Antibody variants against a molluscan fatty acid-binding protein

This site on the brain-like fatty acid-binding protein from Mollusca posed a problem of mixed chemistry. Nonpolar side chains lay among charged groups and exposed backbone, so an antibody had to cover greasy surface while compensating polar groups for the water they lost. All structures here were computer models, and the binding outcomes were predicted from them, not measured.

Target sequence: MAGLQQFVGSWQETEKDGFEEMANALGLPADKKQMYQDAHTTISYAVSGDTVTINVGLVGAPGGRQFTFKLGEHYDSADLDGSPMKSLVNVEGDKLVEKHTNQNLHGAEMNIQRWIEGDKMMVKTTCNGLSMMSKYSKID

Starting antibody Fv: VH: QVQLVQSGAEVKKPGASVKVSCKAFGYLFKNAAIHWVRQAPGQGLEWVGWIIFGYGLARYAQKFQGRVTMTRDTSISTAYMELSRLRSDDTAVYYCARTELNLILYLDSWGQGTMVTVSS VL: DIQMTQSPSSVSASVGDRVTIACQASQYGNNEVNWYQQRPGKAPQLLIYKTSNLHSGVPSRFSGSGSGTDFTLTINSLQPEDFATYYCQQDLWLPLTFGGGTKLEIK

Predicted structure:
């Protein structure tokens, strides 16, 4: 829990780099690729005891989804296309380290690392040996 | 507020196809979704599938896979559901319903319904 | 897929009564539940989203609660317009799944 406090609050994605190459290698259809390229997420973190609550939304749009979990325990989540996922989140040093398995894409595993650089949250997503980077800014 | 207006009732023979339209009045986000839900006479609600309106990306309930196609025409704000190889147990009212964004799974606007009757 | 078991299938009540309808999800998790009202001959309408949030224009006599697998819809001080069928729906992932419905009838 000690390394988690730095992520508490609300964040808005401002940049992606490397998405198109990853999407092409994964064989995403053009419409799905465009949807995911256009999507800029918001994410907020709250901690209560050993429980983490995240809220995931889209920049410029109302609403979103909430997930509650404990570090080191799998929880049920969903992708932007509504498909079921199983997710696992841990803290390793100053990073959040995440595994997300999409149950409808041959069990494809996404590995996500999040860390803070200055006032930004950096996010590295790795799937099938390819990586992309995202940057999030704190929302005032 | 979005209003959804559906095409009129259809009577079909077994083996035929039906295409139901759902026109949206009001603003739709590019990633809003149009769901299709059916209700057989005297029965509950059954999800058929959805289409993400601006992107054309569709998913279907396993039961309908291979028999249903969902499309849309963004220029006239209209979604379509086509169900083929109709049989008598496809007789139902077919509703379209919207989620404001594809992250959202509560159906906040519903069309008036389209009765599809399949009889020999 | 998440199955939703709704009870009771019907209930008879009088104007002014308090009614509670239950809905159970088939698996534990980050379940949320949406509630719909369907008046005879009409399309369903959203009442409550994400377990406890009233949709715009829904009277405050409606409330929702629950977590895990157990969820409830409560109607305080039943009104004549509330005699309808009510459906729950899980709000976790596709496919969307609904409870079997609860028909609320005049006693």
């Amino acid at each position: 829990m000690a390394g988690l406090q730095q992520f508490v609050g609300s964040w808005q994605e401002t940049e992606k780099d490397g998405f198109e190459e990853m999407a092409n290698a994964l064989g995403l259809p053009a419409d799905k690729k465009q949807m995911y390229q256009d999507a800029h997420t918001t994410i907020s973190y709250a901690v209560s005891g050993d429980t983490v609550t995240i809220n995931v939304g889209l920049v410029g749009a109302p609403g979103g989804r909430q997930f509650t979990f404990k570090l080191g325990e799998h929880y049920d989540s969903a992708d932007l296309d509504g498909s079921p996922m199983k997710s696992l989140v841990n803290v390793e040093g100053d990073k959040l380290v995440e595994k997300h398995t999409n149950q409808n894409l041959h069990g494809a595993e996404m590995n996500i690392q999040r860390w803070i650089e200055g006032d930004k949250m950096m996010v590295k997503t790795t799937c099938n040996g390819l990586s992309m980077m995202s940057k999030y800014s704190k929302i005032d | 507020q979005v209003q959804l207006v559906q095409s009129g009732a259809e009577v079909k023979k077994p083996g035929a196809s039906v295409k139901v339209s759902c026109k949206a009045f009001g603003y739709l986000f590019k990633n809003a979704a149009i769901h299709w839900v059916r209700q057989a006479p005297g029965q509950g609600l059954e999800w058929v599938g959805w289409i993400i309106f601006g992107y054309g990306l569709a998913r279907y309930a396993q039961k309908f896979q291979g028999r249903v196609t969902m499309t849309r025409d963004t220029s006239i704000s209209t979604a379509y559901m086509e169900l083929s190889r109709l049989r008598s147990d496809d007789t139902a009212v077919y509703y379209c319903a919207r989620t404001e964004l594809n992250l959202i799974l509560y159906l906040d606007s519903w069309g008036q319904g389209t009765m599809v009757t399949v009889s020999s | 897929d998440i199955q939703m078991t709704q009870s009771p299938s019907s209930v008879s009540a009088s104007v002014g009564d308090r009614v509670t309808i239950a809905c159970q999800a088939s698996q534990y998790g980050n379940n949320e539940v949406n509630w719909y009202q369907q008046r005879p001959g009409k399309a369903p309408q959203l009442l409550i989203y994400k377990t406890s949030n009233l949709h715009s224009g829904v009277p405050s006599r409606f409330s929702g609660s629950g977590s895990g697998t157990d969820f409830t819809l409560t109607i305080n001080s039943l009104q004549p317009e509330d005699f309808a069928t009510y459906y729950c729906q899980q709000d976790l992932w596709l496919p969307l799944t609904f409870g079997g419905g609860t028909k609320l009838e005049i006693k």

Numbering runs sequentially along each chain, and antibody residues are marked heavy or light.

What heavy Tyr55 to Met produced was far weaker predicted binding than the start. The tyrosine had rested against helical target residues Gln34, Met35 and Asp38 and hydrogen-bonded to Asp38. The candidate could not be placed reliably, but losing both ring and hydrogen-bond donor was a plausible cause.

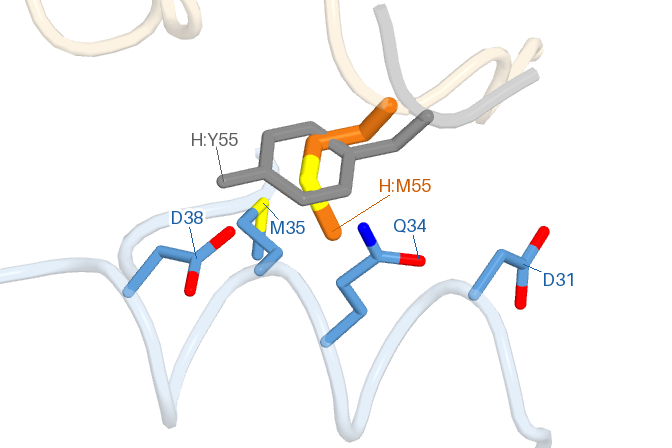
Heavy Tyr55 to Met, with the old side chain gray, the new one orange, and target Gln34, Met35 and Asp38 blue. These views use one predicted model apiece and draw its polar contacts as dashes; only those that persist from model to model count as bonds in the text.

Predicted binding after heavy Arg59 to Lys, light Tyr28 to Lys and light Leu94 to Asp was far weaker. Heavy Arg59 had bonded to the backbone of target Asp81, and light Leu94 to that of Gly82, while light Tyr28 only grazed the target. No dependable pose emerged, though a new carboxylate near target Asp81 may have been repelled.

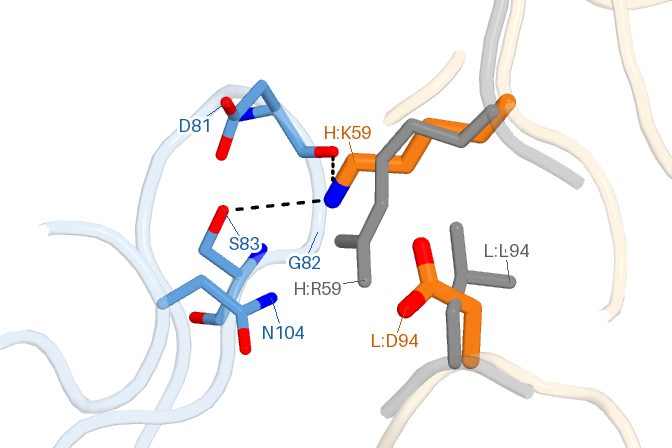
Heavy Arg59 to Lys and light Leu94 to Asp, near target Asp81, Gly82 and Ser83.

When heavy Leu57 to Tyr and heavy Glu100 to Ile were introduced, predicted binding improved greatly. The tyrosine kept leucine's contacts with target Lys32 and Met35 and also reached Asp31 and Asp81, a mixed surface suited to a polar-tipped ring. The isoleucine only brushed target Pro62, but may have spared the cost of burying a charge. Both mutations were carried forward, their shares unresolved.

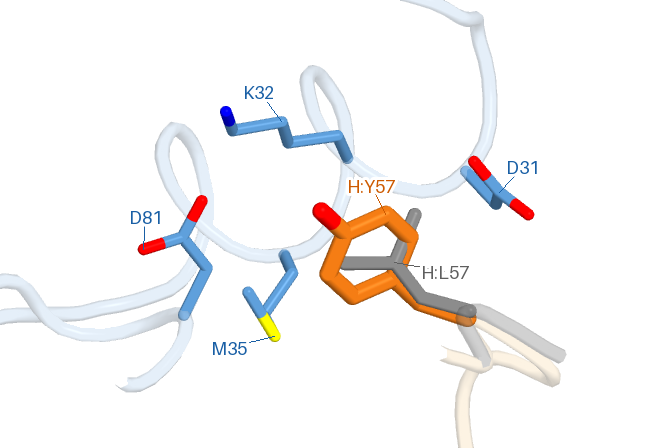
Heavy Leu57 to Tyr, among target Asp31, Lys32, Met35 and Asp81.

Heavy Tyr57 to Arg, heavy Arg59 to Asn and heavy Leu103 to Glu were evaluated together, and the candidate was predicted to bind far more loosely than the running best. Besides removing the ring, this took away heavy Arg59's salt bridge to target Asp81 and put a charge where leucine had met target Gly57, Leu58, Arg65 and Leu80. Any of these could have hurt, and the pose was too uncertain to interpret.

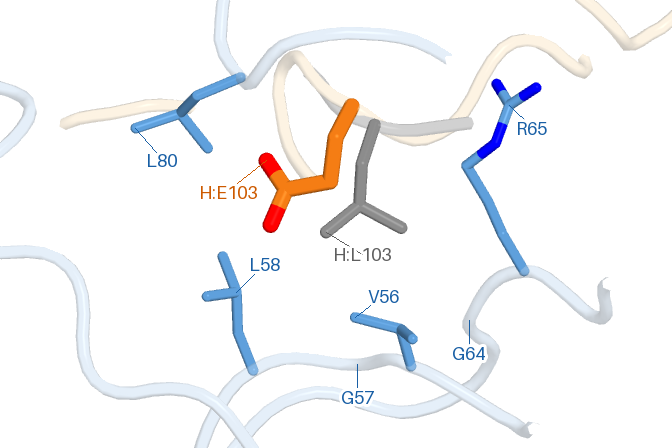
Heavy Leu103 to Glu, near target Gly57, Leu58, Arg65 and Leu80.

Heavy Ile52 to Leu with heavy Leu103 to Ser sharply weakened predicted affinity. Heavy position 52 lost target Met35, the serine merely skimmed target Gly63 and Gly64, and heavy Asn102 lost its bond to the backbone of target Leu80. Reduced nonpolar packing was the likely cost.

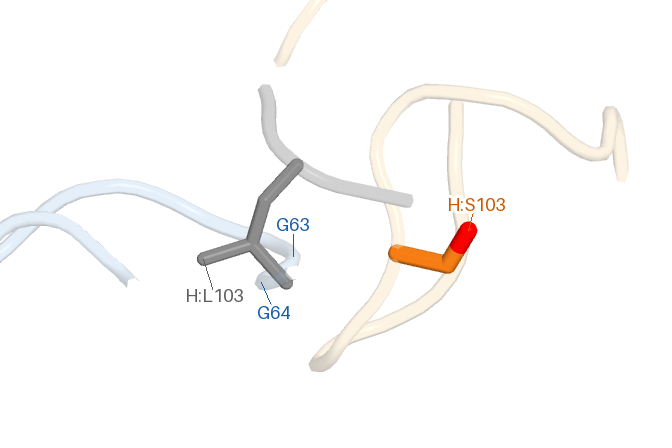
Heavy Leu103 to Ser near target Gly63 and Gly64, with the old binder laid onto the new pose.

What heavy Trp50 to Gln, heavy Tyr55 to Trp and light Asn30 to Ile produced was weaker modelled binding. The new tryptophan preserved the helix contacts, so the other mutations seemed likelier causes. Glutamine scarcely reached target Asp81, and isoleucine's side chain could not replace the hydrogen bond to the backbone of target Thr68.

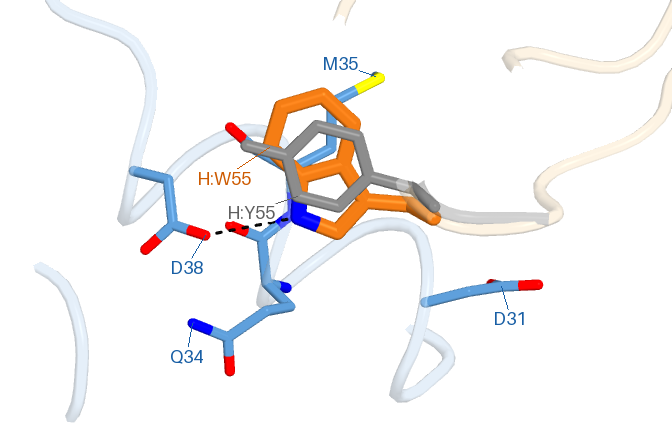
Heavy Tyr55 to Trp, beside target Gln34, Met35 and Asp38.

Binding after heavy Tyr57 to Ser was predicted to be weaker. Serine hydrogen-bonded to target Asp31 but gave up Lys32, Met35 and Asp81, and heavy Arg59 lost its salt bridge. A hydroxyl apparently could not substitute for the ring's reach.

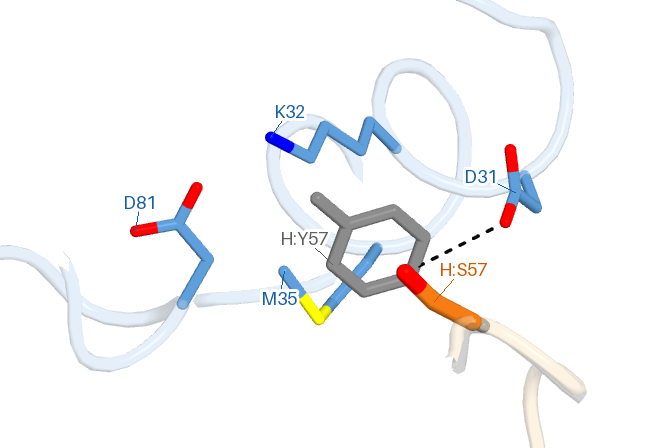
Heavy Tyr57 to Ser, among target Asp31, Lys32, Met35 and Asp81.

When heavy Arg59 to His and light Leu92 to Met were introduced, computed binding weakened. Methionine added contacts with target Phe67 and Ser77, but the shorter, mostly neutral histidine held neither the salt bridge to target Asp81 nor the hydrogen bond to Ser83. Those losses probably outweighed the added packing.

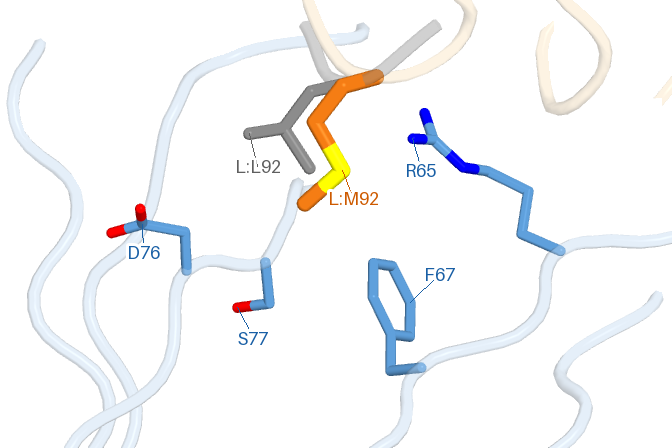
Light Leu92 to Met, near target Arg65, Phe67, Asp76 and Ser77.

Light Asn30 to Arg was evaluated alone and gave a looser predicted binder than the running best. The bond to the backbone of target Thr68 survived, so local contacts did not explain the result. Farther away, heavy Tyr55 lost its bond to target Asp38, and heavy Leu101 its contact with target Ala61.

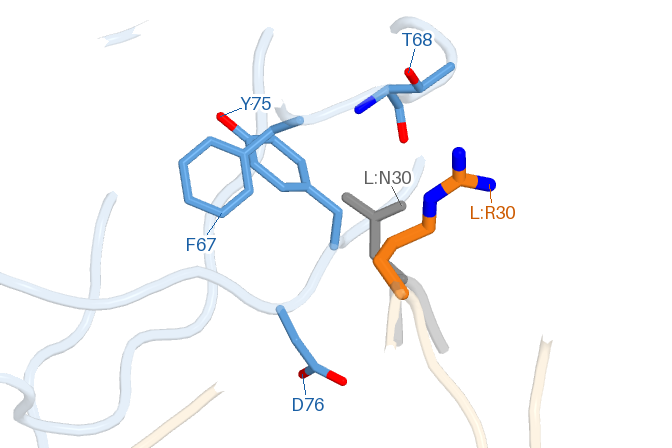
Light Asn30 to Arg, near target Phe67, Thr68 and Asp76.

Heavy Tyr55 to Trp with heavy Leu101 to Ile left predicted affinity about as it was. Tryptophan again covered the helix and bonded to target Asp38, suggesting that another aromatic donor could serve there. Isoleucine kept target Leu58 but lost Ala61. Neither mutation was carried forward.

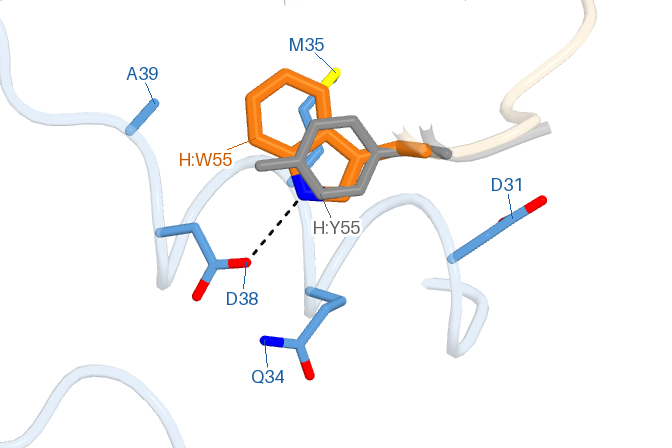
Heavy Tyr55 to Trp, beside target Gln34, Met35, Asp38 and Ala39.

What heavy Leu101 to Trp produced was tighter predicted binding. The indole retained target Leu58 and Ala61, added Gly57 and hydrogen-bonded to the backbone of Pro62. Its broad face and ring NH seemed to suit this stretch of exposed backbone, although heavy Leu103 also shifted, leaving target Gly57 and Leu58 and gaining Ala78. This became the running best.

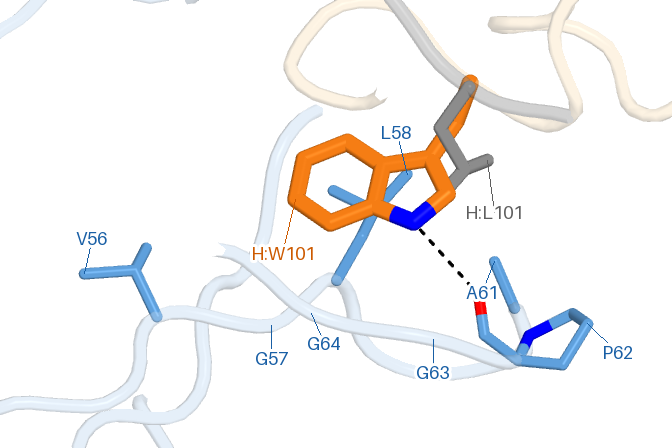
Heavy Leu101 to Trp, near target Gly57, Leu58, Ala61 and Pro62.

Modelled binding after heavy Tyr55 to Lys, heavy Trp101 to Tyr and light Tyr28 to Ile was far weaker. The contacts offered little explanation: lysine formed a salt bridge with target Asp38, the new tyrosine bonded to the backbone of target Pro62 and Gly63, and light position 28 stayed peripheral. Losing the ring at heavy position 55 may have mattered, as with methionine.

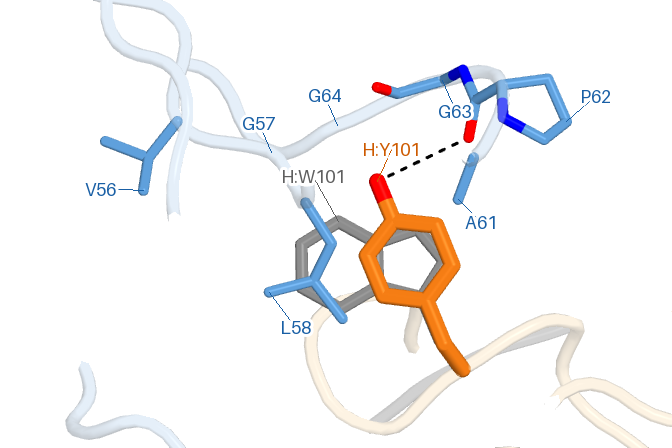
Heavy Trp101 to Tyr, near target Leu58, Ala61, Pro62 and Gly63.

When heavy Leu105 to Asp, light Gly29 to Ala and light Lys50 to Thr were introduced, predicted binding fell steeply. The lysine had bonded to the backbone of target Gly64, while the other two hardly met the target. Losing that bond or disturbing the antibody's loops could have been responsible, but no trustworthy pose was available.

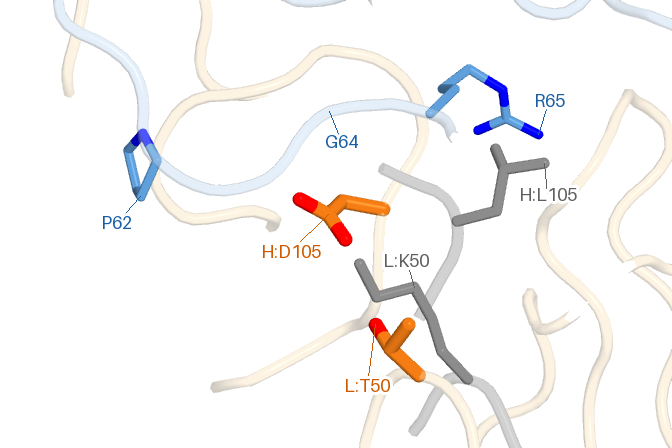
Light Lys50 to Thr and heavy Leu105 to Asp, near target Pro62, Gly64 and Arg65.

Heavy Asn31 to Tyr, heavy Thr99 to Gly and heavy Trp101 to Leu were evaluated together and gave a tighter predicted binder than the running best. The tyrosine kept target Leu58 and added Met35 and Ala39, while the restored leucine now lay against target Met35 and Leu80. Glycine made no lasting contact but may have let its loop rearrange. The new nonpolar packing plausibly outweighed a lost salt bridge between heavy Lys30 and target Asp38. All three mutations were kept, with none separately credited.

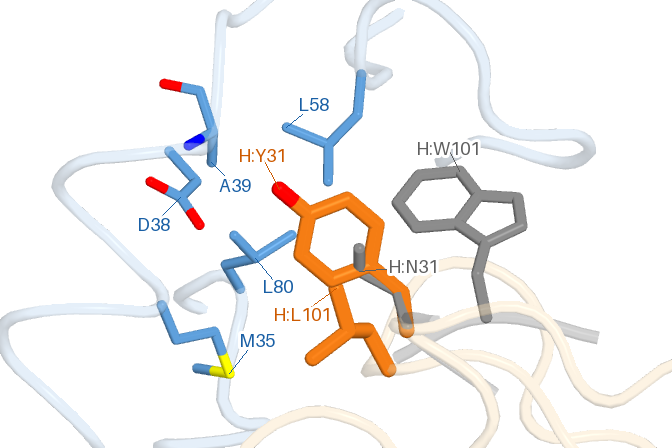
Heavy Trp101 to Leu and heavy Asn31 to Tyr near target Met35, Ala39, Leu58 and Leu80, with the old binder laid onto the new pose.

That candidate was the best overall, with a confidently modelled interface and far better predicted binding than the start. It differed from the start by heavy Tyr31, Tyr57, Gly99 and Ile100.

Final antibody Fv: VH: QVQLVQSGAEVKKPGASVKVSCKAFGYLFKYAAIHWVRQAPGQGLEWVGWIIFGYGYARYAQKFQGRVTMTRDTSISTAYMELSRLRSDDTAVYYCARGILNLILYLDSWGQGTMVTVSS VL: DIQMTQSPSSVSASVGDRVTIACQASQYGNNEVNWYQQRPGKAPQLLIYKTSNLHSGVPSRFSGSGSGTDFTLTINSLQPEDFATYYCQQDLWLPLTFGGGTKLEIK

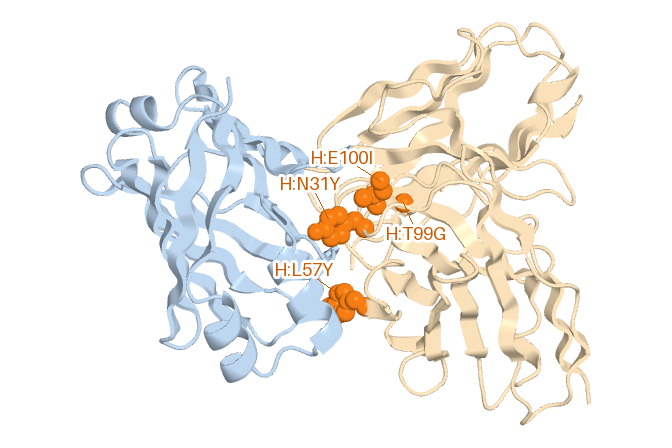
The final complex, with the target pale blue, the binder pale orange and side chains that differ from the start as orange spheres.

The predictions favored aromatic cover around target Met35: tyrosine, or possibly tryptophan, at heavy position 55 to bond with target Asp38, and tyrosine at heavy position 57 to reach target Asp81. Heavy Tyr31, Gly99 and Ile100 were supported only in combinations. Heavy positions 101 and 103 suited hydrophobic side chains near target Leu58 and Leu80, with tryptophan preferred at 101 as a single mutation but leucine serving alongside heavy Tyr31 and Gly99. The favored polar anchors were heavy Arg59 at target Asp81, light Asn30 at the backbone of target Thr68 and, less certainly, light Lys50 at that of target Gly64. The predictions disfavored candidates that removed the rings at heavy 55 or 57, replaced heavy Arg59, or exchanged interface leucines for small polar or acidic residues.